# A Nanobody at an Arginine-Bearing Helix of an Actinomycete Hydrolase

An arginine projects from a helix of this actinomycete hydrolase, offering both a positive charge to pair with and a long aliphatic stem to pack against. Here a nanobody directed at that surface undergoes successive substitutions. All structures, and all verdicts on binding, come from computation rather than measurement.

Target: MVRVLIHHGWTNRRQPDVWHRHLTSSLRQAGHQVIYPQFPSTDNPILAEWQELLIAELGHLKEAGEGETVMIAHSLGCVNWMQAAASGLIDEPVDRLLLVAPADPKLLGDVPGVDLDLKKTATRDAILSSATSITLVGSDGDPWIPDGIDQTFGRHLGIESVVIPGAKHLSLADGWGYWQGVIDWVLDPNADITVR

Starting nanobody, numbered sequentially: QVQLQESGGGSVQAGGSLRLSCVASGSSSRFTIIDWYRQAPGKQRELVAGIFAGGTTWYGDFVKGRFTISRDNAKNTVYLQMDSLKPEDTAVYYCAALLVVGGGFVYEYWGHGTQVTVSS

Predicted structure:
Amino acid sequence: MVRVLIHHGWTNRRQPDVWHRHLTSSLRQAGHQVIYPQFPSTDNPILAEWQELLIAELGHLKEAGEGETVMIAHSLGCVNWMQAAASGLIDEPVDRLLLVAPADPKLLGDVPGVDLDLKKTATRDAILSSATSITLVGSDGDPWIPDGIDQTFGRHLGIESVVIPGAKHLSLADGWGYWQGVIDWVLDPNADITVR
Amino acid sequence: QVQLQESGGGSVQAGGSLRLSCVASGSSSRFTIIDWYRQAPGKQRELVAGIFAGGTTWYGDFVKGRFTISRDNAKNTVYLQMDSLKPEDTAVYYCAALLVVGGGFVYEYWGHGTQVTVSS
């Protein structure tokens, strides 16, 4: 039994055929708990409102009983988690954190409240303390991470990324509807997450 | 306990080359990151280059292709090849290592430094 919280990114409406939704359905059909909330005002997000919902849903996940806790975040969802951790809002770690294609904070100027400085060791330490295990996944050619995921995130966090070539931002528009690797990885952390 | 030892520093004419080495001892653990930093008199310490255990590298902006970081896992050694050296590269060069051990545990280690002097 795993208990999973799935956090979508900017402009996402949990539309059909996005990998978050297929993951949710597959895990629920296998008898696992999944919390997959719609974050408010997805086209014009305010980070404080996203943090409030994230923390509330994380509380519900932890109340649900026994089993491994798994946090899966995509794009702006990654920034929301990392900033929540840096702000001291994550009071107990989850067992596993998956950060998929985090958006470079420098490109998030239109999202009020984003304030994430990965150069600070206190920020790194808070993020690393937010989970027992952290996996960083991304791709080449991601317009939301123009300098690359390891240059922007990995080297500051001490986490070497897993790179899926040609996946861009891992969005629905990039063709990322079904992602077998992430389903397998939730069920077995040793599985090859890069399998499409 | 873990110790980092730099070597390969010295004096060189502008345009010359040096190869720095950082040897890690005292632990069987493979470091997540090994970095090179430098500090010139009166200046702040700055990142020169870094390398992940898996081989991914990064460089400070001032490097502009002149330096190359590499590692030899069999010798537990990280190298910094410095070519086309300029007088402004004169500094003490430090090796630093980061060990990230799940559950939020992070360990940082520093070497004693090696002097690089580039004369015009």

The arginine, Arg155, is flanked by the nanobody's Ile33 (CDR1) and Trp58 (CDR2). In CDR2, Phe52 covers target Asp150, Gly154, Arg155 and the Gly158–Glu160 loop, while Gly54 and Thr56 hydrogen-bond to Glu160. Thr32 of CDR1 rests on Gly158. From CDR3, Val100 contacts Leu128 and Gly158, Gly103 makes a backbone hydrogen bond with Thr132, and Val106 and Glu108 meet Arg124.

Each mutant is compared with the parent, the best design so far. Substitutions are always in the nanobody.

## Val100 to Ile, Gly103 to Pro, Gly104 to Arg

These CDR3 substitutions are expected to reduce affinity. Ile100 keeps target Gly158 but loses Leu128, and Arg104 merely grazes Ser129. Pro103, which lacks an amide hydrogen, gives up the bond to Thr132.

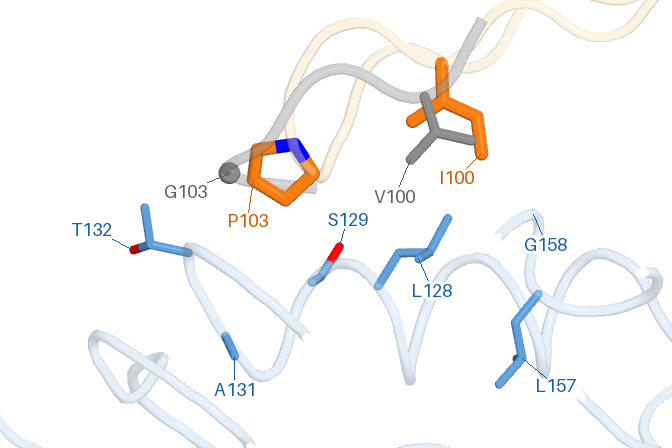
Val100 to Ile and Gly103 to Pro near Leu128, Thr132 and Gly158, with old side chains gray, new ones orange and target residues blue. Here and below, any dashes link polar atoms that lie close in one sampled model; the text goes by what most predictions agree on, which may be fewer bonds.

## Phe52 to His, Gly103 to Met

A large drop in affinity is predicted, and no reliable complex emerges. Histidine is smaller and more polar than phenylalanine and may cover the target's Gly154 region poorly, although Met103 could also be responsible.

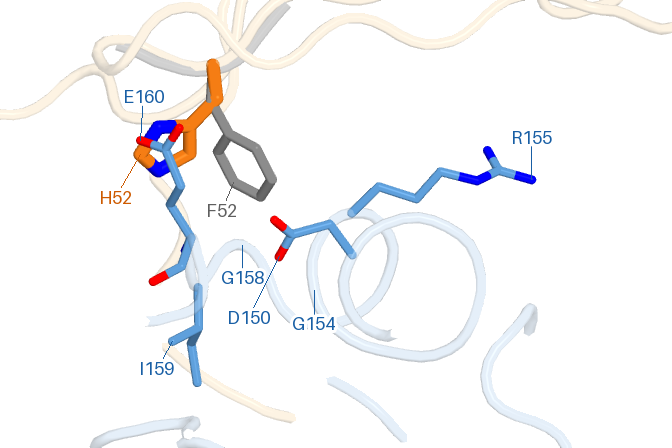
Phe52 to His, overlaid on the parent's pose near Gly154 and Arg155.

## Ile33 to Met, Phe52 to Trp, Glu108 to Arg

This mutant is expected to reduce affinity sharply. Its placement is uncertain, but both neighbors of target Arg155 change shape, and a positive charge replaces the salt-bridge partner of Arg124, inviting repulsion.

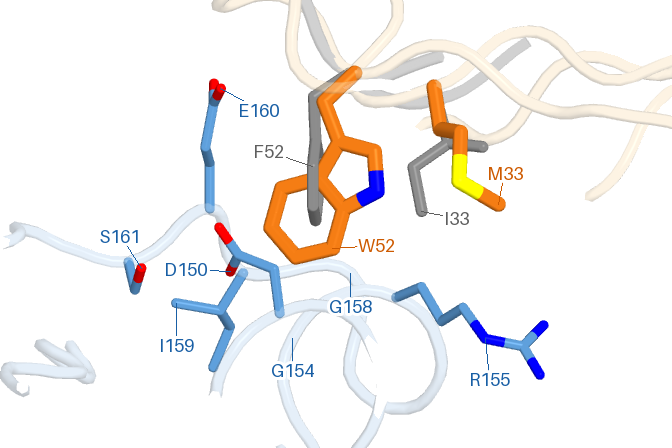
Phe52 to Trp and Ile33 to Met, overlaid on the parent's pose near Arg155.

## Phe52 to Thr, Thr56 to His, Val106 to Gln

Predicted affinity falls steeply, with no dependable binding mode. Threonine probably cannot replace the broad phenyl surface, and His56 removes a hydroxyl suited to target Glu160.

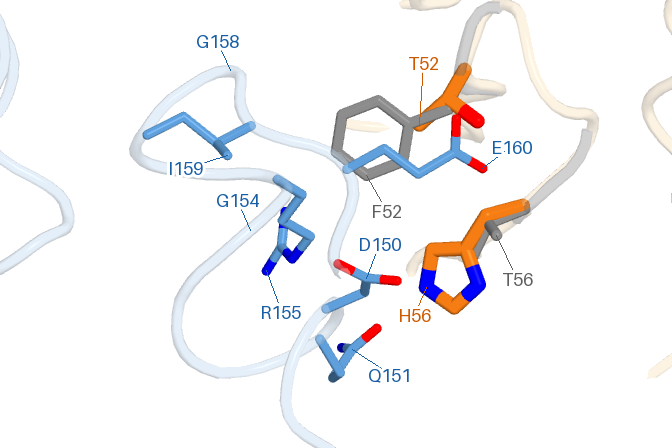
Phe52 to Thr and Thr56 to His, overlaid on the parent's pose near Asp150 and Glu160.

## Trp58 to Ile, Val100 to Asp, Val106 to Thr

The combination is expected to reduce affinity greatly. Ile58 reaches target Asp150, Gln151 and Arg155, and the nanobody's Asp35, Tyr37 and Leu47 newly engage Arg155. However, Asp100 abandons Leu128 and Gly158, Thr106 leaves Arg124, and the Thr132 bond disappears. A carboxylate plausibly suits the leucine surface poorly.

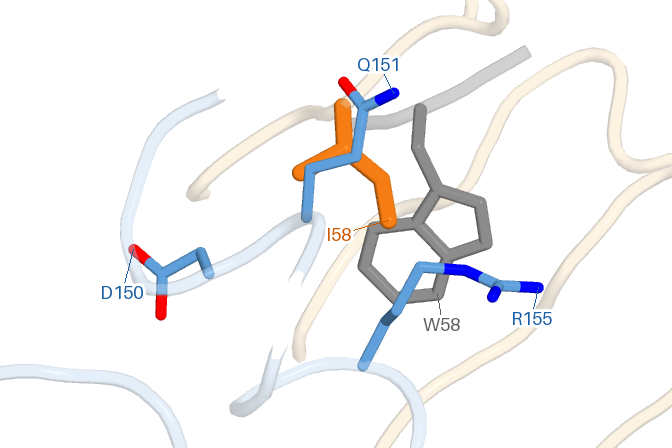
Trp58 to Ile beside Asp150, Gln151 and Arg155.

## Gly54 to Lys, Gly55 to Lys

Much weaker binding is predicted for this CDR2 pair. The contacts do not explain it: Lys54 retains the backbone bond to target Glu160 and adds packing. The turn may need glycine's conformational freedom.

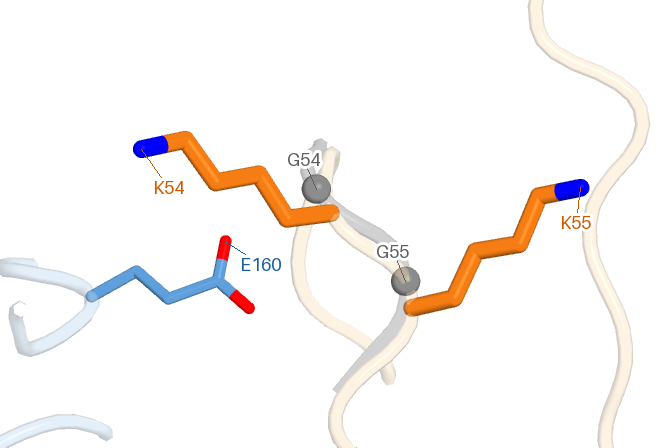
Gly54 to Lys and Gly55 to Lys near Glu160.

## Gly104 to Pro, Val106 to Pro

Two prolines in CDR3 are expected to reduce affinity markedly. Position 106 shifts from target Arg124 to Leu128, Val100 loses Gly158, and the Thr132 bond breaks, suggesting a distorted loop. Asp35 gains a salt bridge to Arg155, without rescuing the mutant.

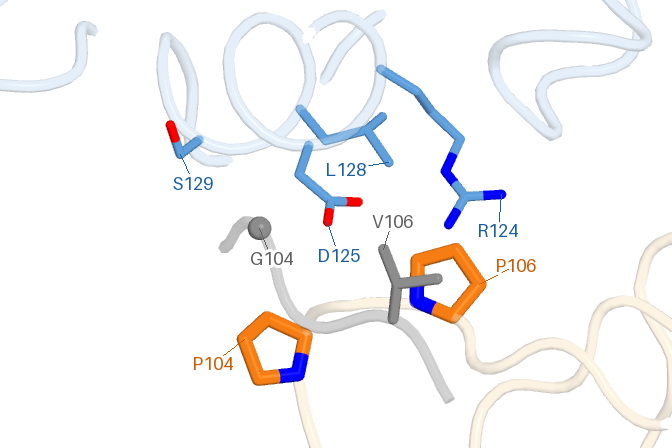
Val106 to Pro and Gly104 to Pro near Arg124 and Leu128.

## Phe52 to Tyr, Thr56 to Ser, Glu108 to Asp

Though conservative, these substitutions bring a severe predicted loss of affinity and no credible complex. The tyrosine hydroxyl may be awkward against the target loop, but its effect is not isolated.

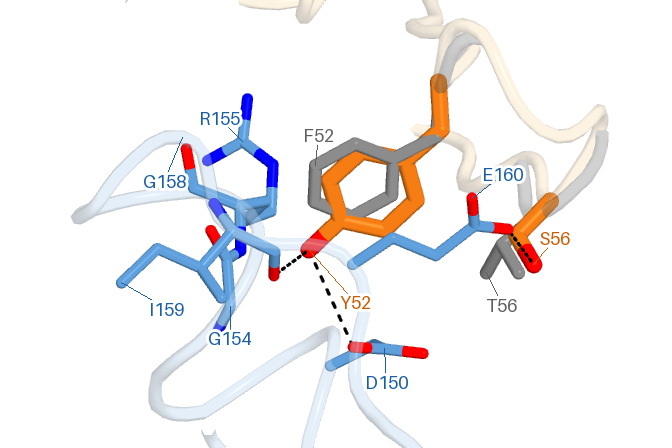
Phe52 to Tyr and Thr56 to Ser, overlaid on the parent's pose near Gly154 and Glu160.

## Phe52 to Trp, Gly102 to Thr, Gly103 to Tyr

Affinity is expected to fall substantially. The model cannot place this mutant with confidence; it enlarges the central ring while burdening the flexible CDR3 tip near target Thr132.

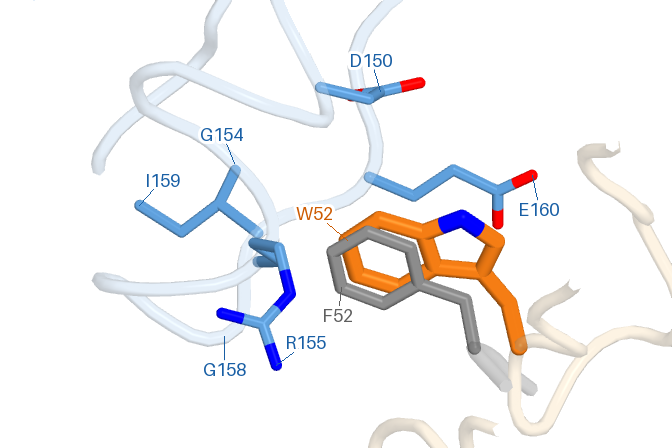
Phe52 to Trp beside Gly154, Arg155 and Glu160.

## Thr32 to Gln, Val100 to His, Gly102 to Thr

This trio is expected to reduce affinity considerably, leaving the binding mode unresolved. Both positions 32 and 100 rest on target Gly158 in the parent, and larger, polar replacements may fit that close approach badly.

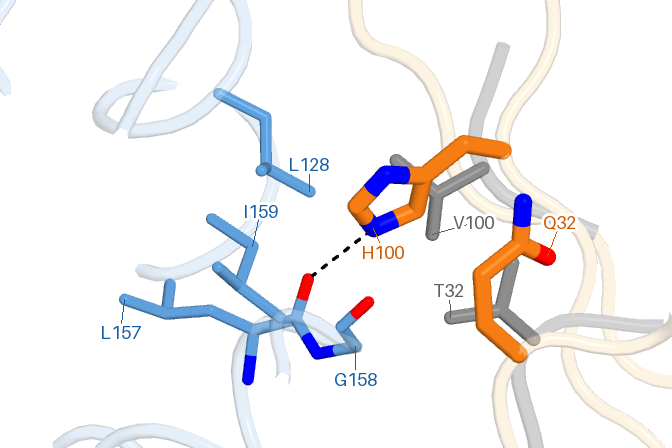
Val100 to His and Thr32 to Gln near Leu128 and Gly158.

## Ala53 to Leu, Gly55 to Thr

The prediction is a major loss of affinity, without a trustworthy complex. Both original residues only brush target Glu160, so a disturbed CDR2 turn seems likelier than lost contacts.

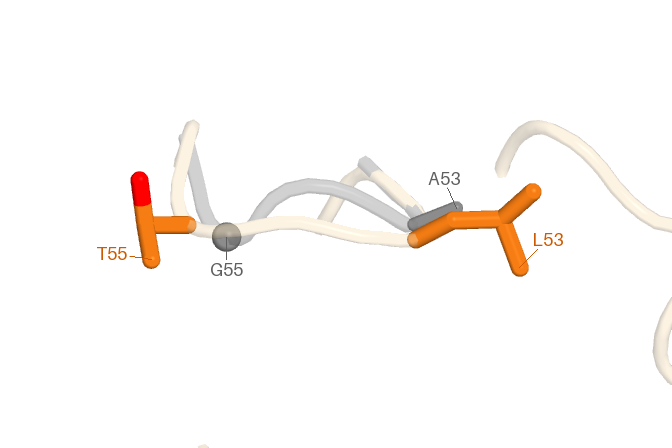
Ala53 to Leu and Gly55 to Thr, overlaid on the parent's pose, with no target residue close enough to draw.

## Val101 to Ile, Gly103 to Pro, Glu108 to Asp

This mutant is expected to leave affinity essentially unchanged, and the parent stands. Position 101 still makes no lasting contact, Pro103 trades the target Thr132 hydrogen bond for packing, and Asp108 preserves the Arg124 salt bridge. That hydrogen bond appears dispensable.

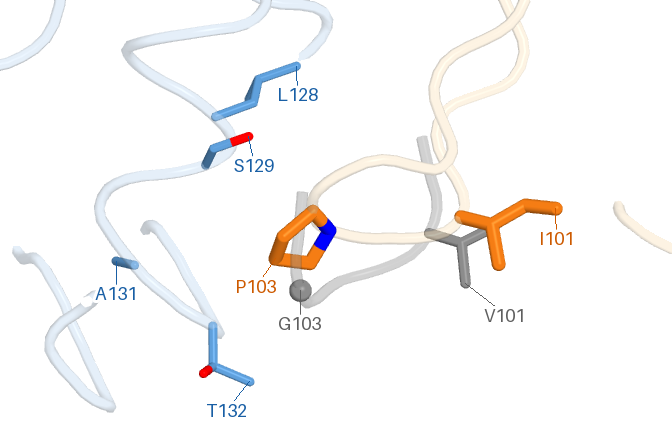
Gly103 to Pro and Val101 to Ile near Ser129 and Thr132.

## Ile33 to Val, Trp58 to Tyr, Gly103 to Pro

These substitutions are expected to enhance affinity, and the mutant becomes the parent. Val33 stays against target Arg155, Tyr58 extends its packing to Asp150 and Gln151, and Pro103 settles on Leu128 and Ser129. Arg155 gains a salt bridge from Asp35 and a hydrogen bond from framework Tyr37, while the Gly54 bond to Glu160 is lost.

Smaller neighbors may let the arginine nestle into the nanobody, though no single substitution can be credited. The same polar contacts appeared in the unfavorable Ile58 mutant, so they are not sufficient.

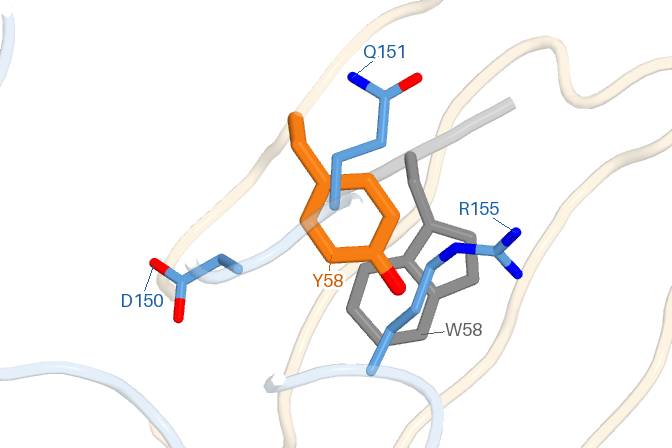
Trp58 to Tyr beside Asp150, Gln151 and Arg155.

## Phe52 to Trp, Leu98 to Gly

A steep decline in affinity is expected, and no convincing complex forms. Besides the larger ring, the mutant loses a CDR3 leucine that lightly borders target Arg124 and Arg155–Gly158 and may support the loop.

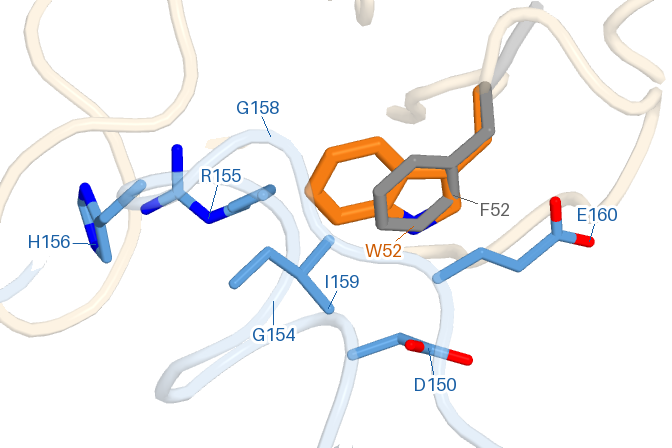
Phe52 to Trp, overlaid on the parent's pose near Gly154 and Arg155.

## Thr32 to Asn, Glu108 to Asp

The pair is expected to enhance affinity and is carried forward as the new parent. Asn32 keeps the contact with target Gly158, and the shorter Asp108 keeps the Arg124 salt bridge. A backbone bond from Tyr59 to Gln151 is lost, so the contacts offer no clear reason for the gain.

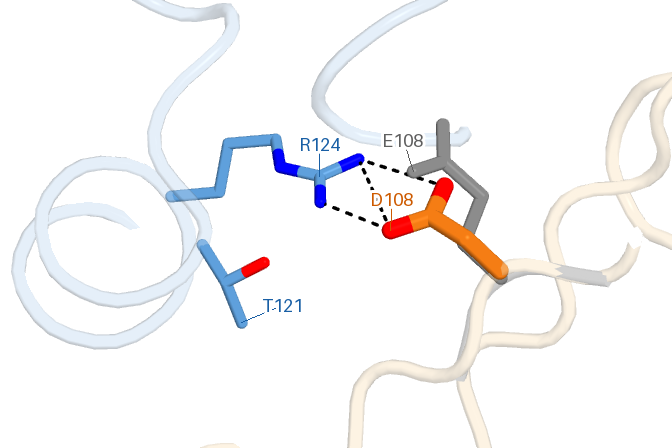
Glu108 to Asp near Thr121 and Arg124.

## Asn32 to Arg, Phe52 to Trp, Phe105 to Leu

This mutant is expected to reduce affinity strongly. Arg32 hydrogen-bonds to the target's Gly158 backbone and Trp52 to Asp150, while Leu105 makes no stable contact. Meanwhile, Tyr37 and Leu47 release Arg155, and Thr56 loses its backbone bond to Glu160. Tryptophan can evidently be accommodated, but the rearranged interface seems to cost more than the new bonds return.

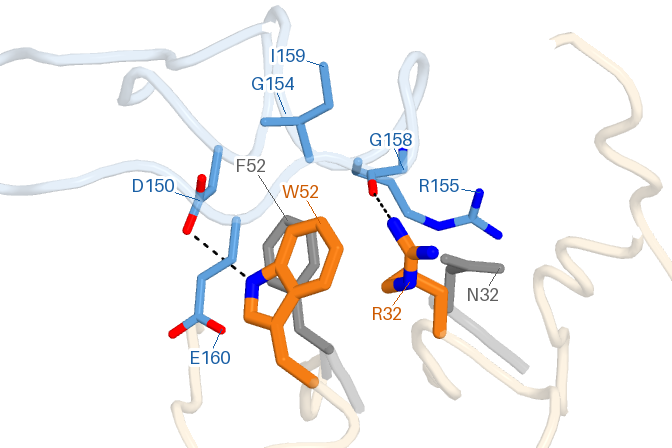
Phe52 to Trp and Asn32 to Arg near Asp150, Arg155 and Gly158.

## Val33 to Asn, Asp35 to Leu, Asp108 to Gly

Computed affinity drops heavily, and the binding mode becomes uncertain. Removing the acidic partners of target Arg155 and Arg124 together is a likely cause, and Asn33 also makes a packing surface polar.

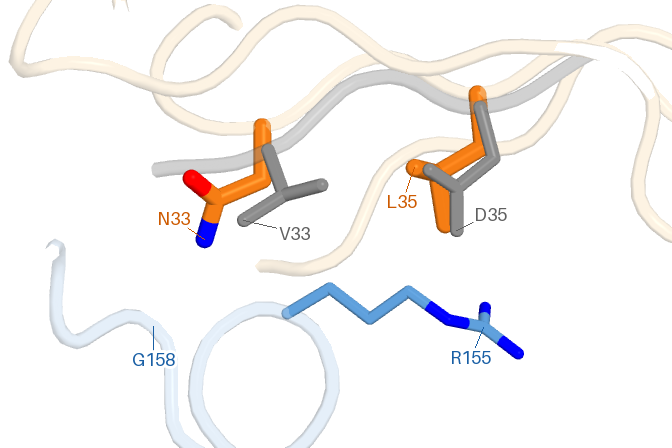
Val33 to Asn and Asp35 to Leu, overlaid on the parent's pose near Arg155 and Gly158.

## Val33 to Trp, Gly55 to Asp, Pro103 to Ala

Far lower affinity is expected, with no reliable placement. Trp33 may crowd target Arg155, Asp55 alters the CDR2 turn beside acidic Glu160, and Ala103 removes the ring that lay against Ser129.

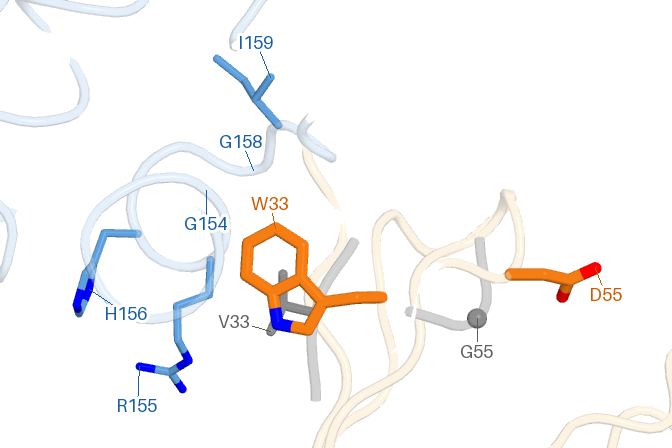
Val33 to Trp and Gly55 to Asp near Arg155 and Gly158.

## The resulting nanobody

The best design carries Asn32, Val33, Tyr58, Pro103 and Asp108. Its interface is modelled with confidence, and its predicted affinity is far above that of the starting nanobody.

Final sequence: QVQLQESGGGSVQAGGSLRLSCVASGSSSRFNVIDWYRQAPGKQRELVAGIFAGGTTYYGDFVKGRFTISRDNAKNTVYLQMDSLKPEDTAVYYCAALLVVGPGFVYDYWGHGTQVTVSS

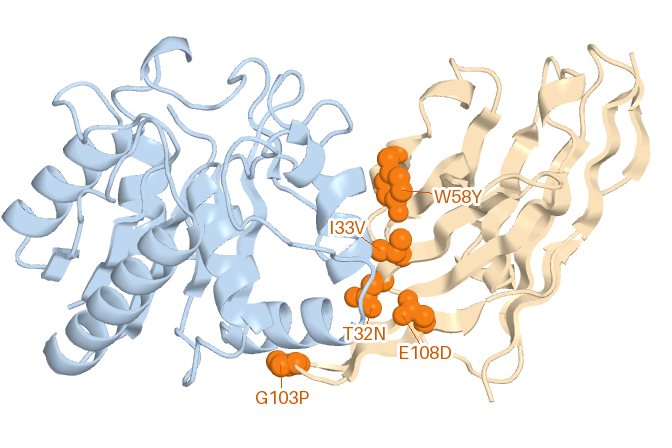
The final complex, with the target pale blue, the nanobody pale orange and side chains that differ from the start as orange spheres.

## What the target wants

The predictions favor enclosing target Arg155 with compact Val33, aromatic Tyr58 and framework Leu47, while Asp35 and Tyr37 satisfy its charged tip. They favor phenylalanine at 52 across Gly154 and the adjoining loop, and Thr56 hydrogen-bonded to Glu160. Every mutant replacing Phe52 fares much worse, although each carries other substitutions.

Elsewhere, the favored arrangement has a modest side chain at 32 against Gly158, Val100 against Leu128, Pro103 against Ser129, and an acid at 108 for Arg124.

The predictions argue against replacing the glycines of the CDR2 turn, adding bulk at 33, putting polar groups at 100, introducing prolines at 104 and 106 together, or stripping the arginines of their acidic partners. Additional contacts alone are a poor guide, since several mutants gain them and are still expected to bind more weakly.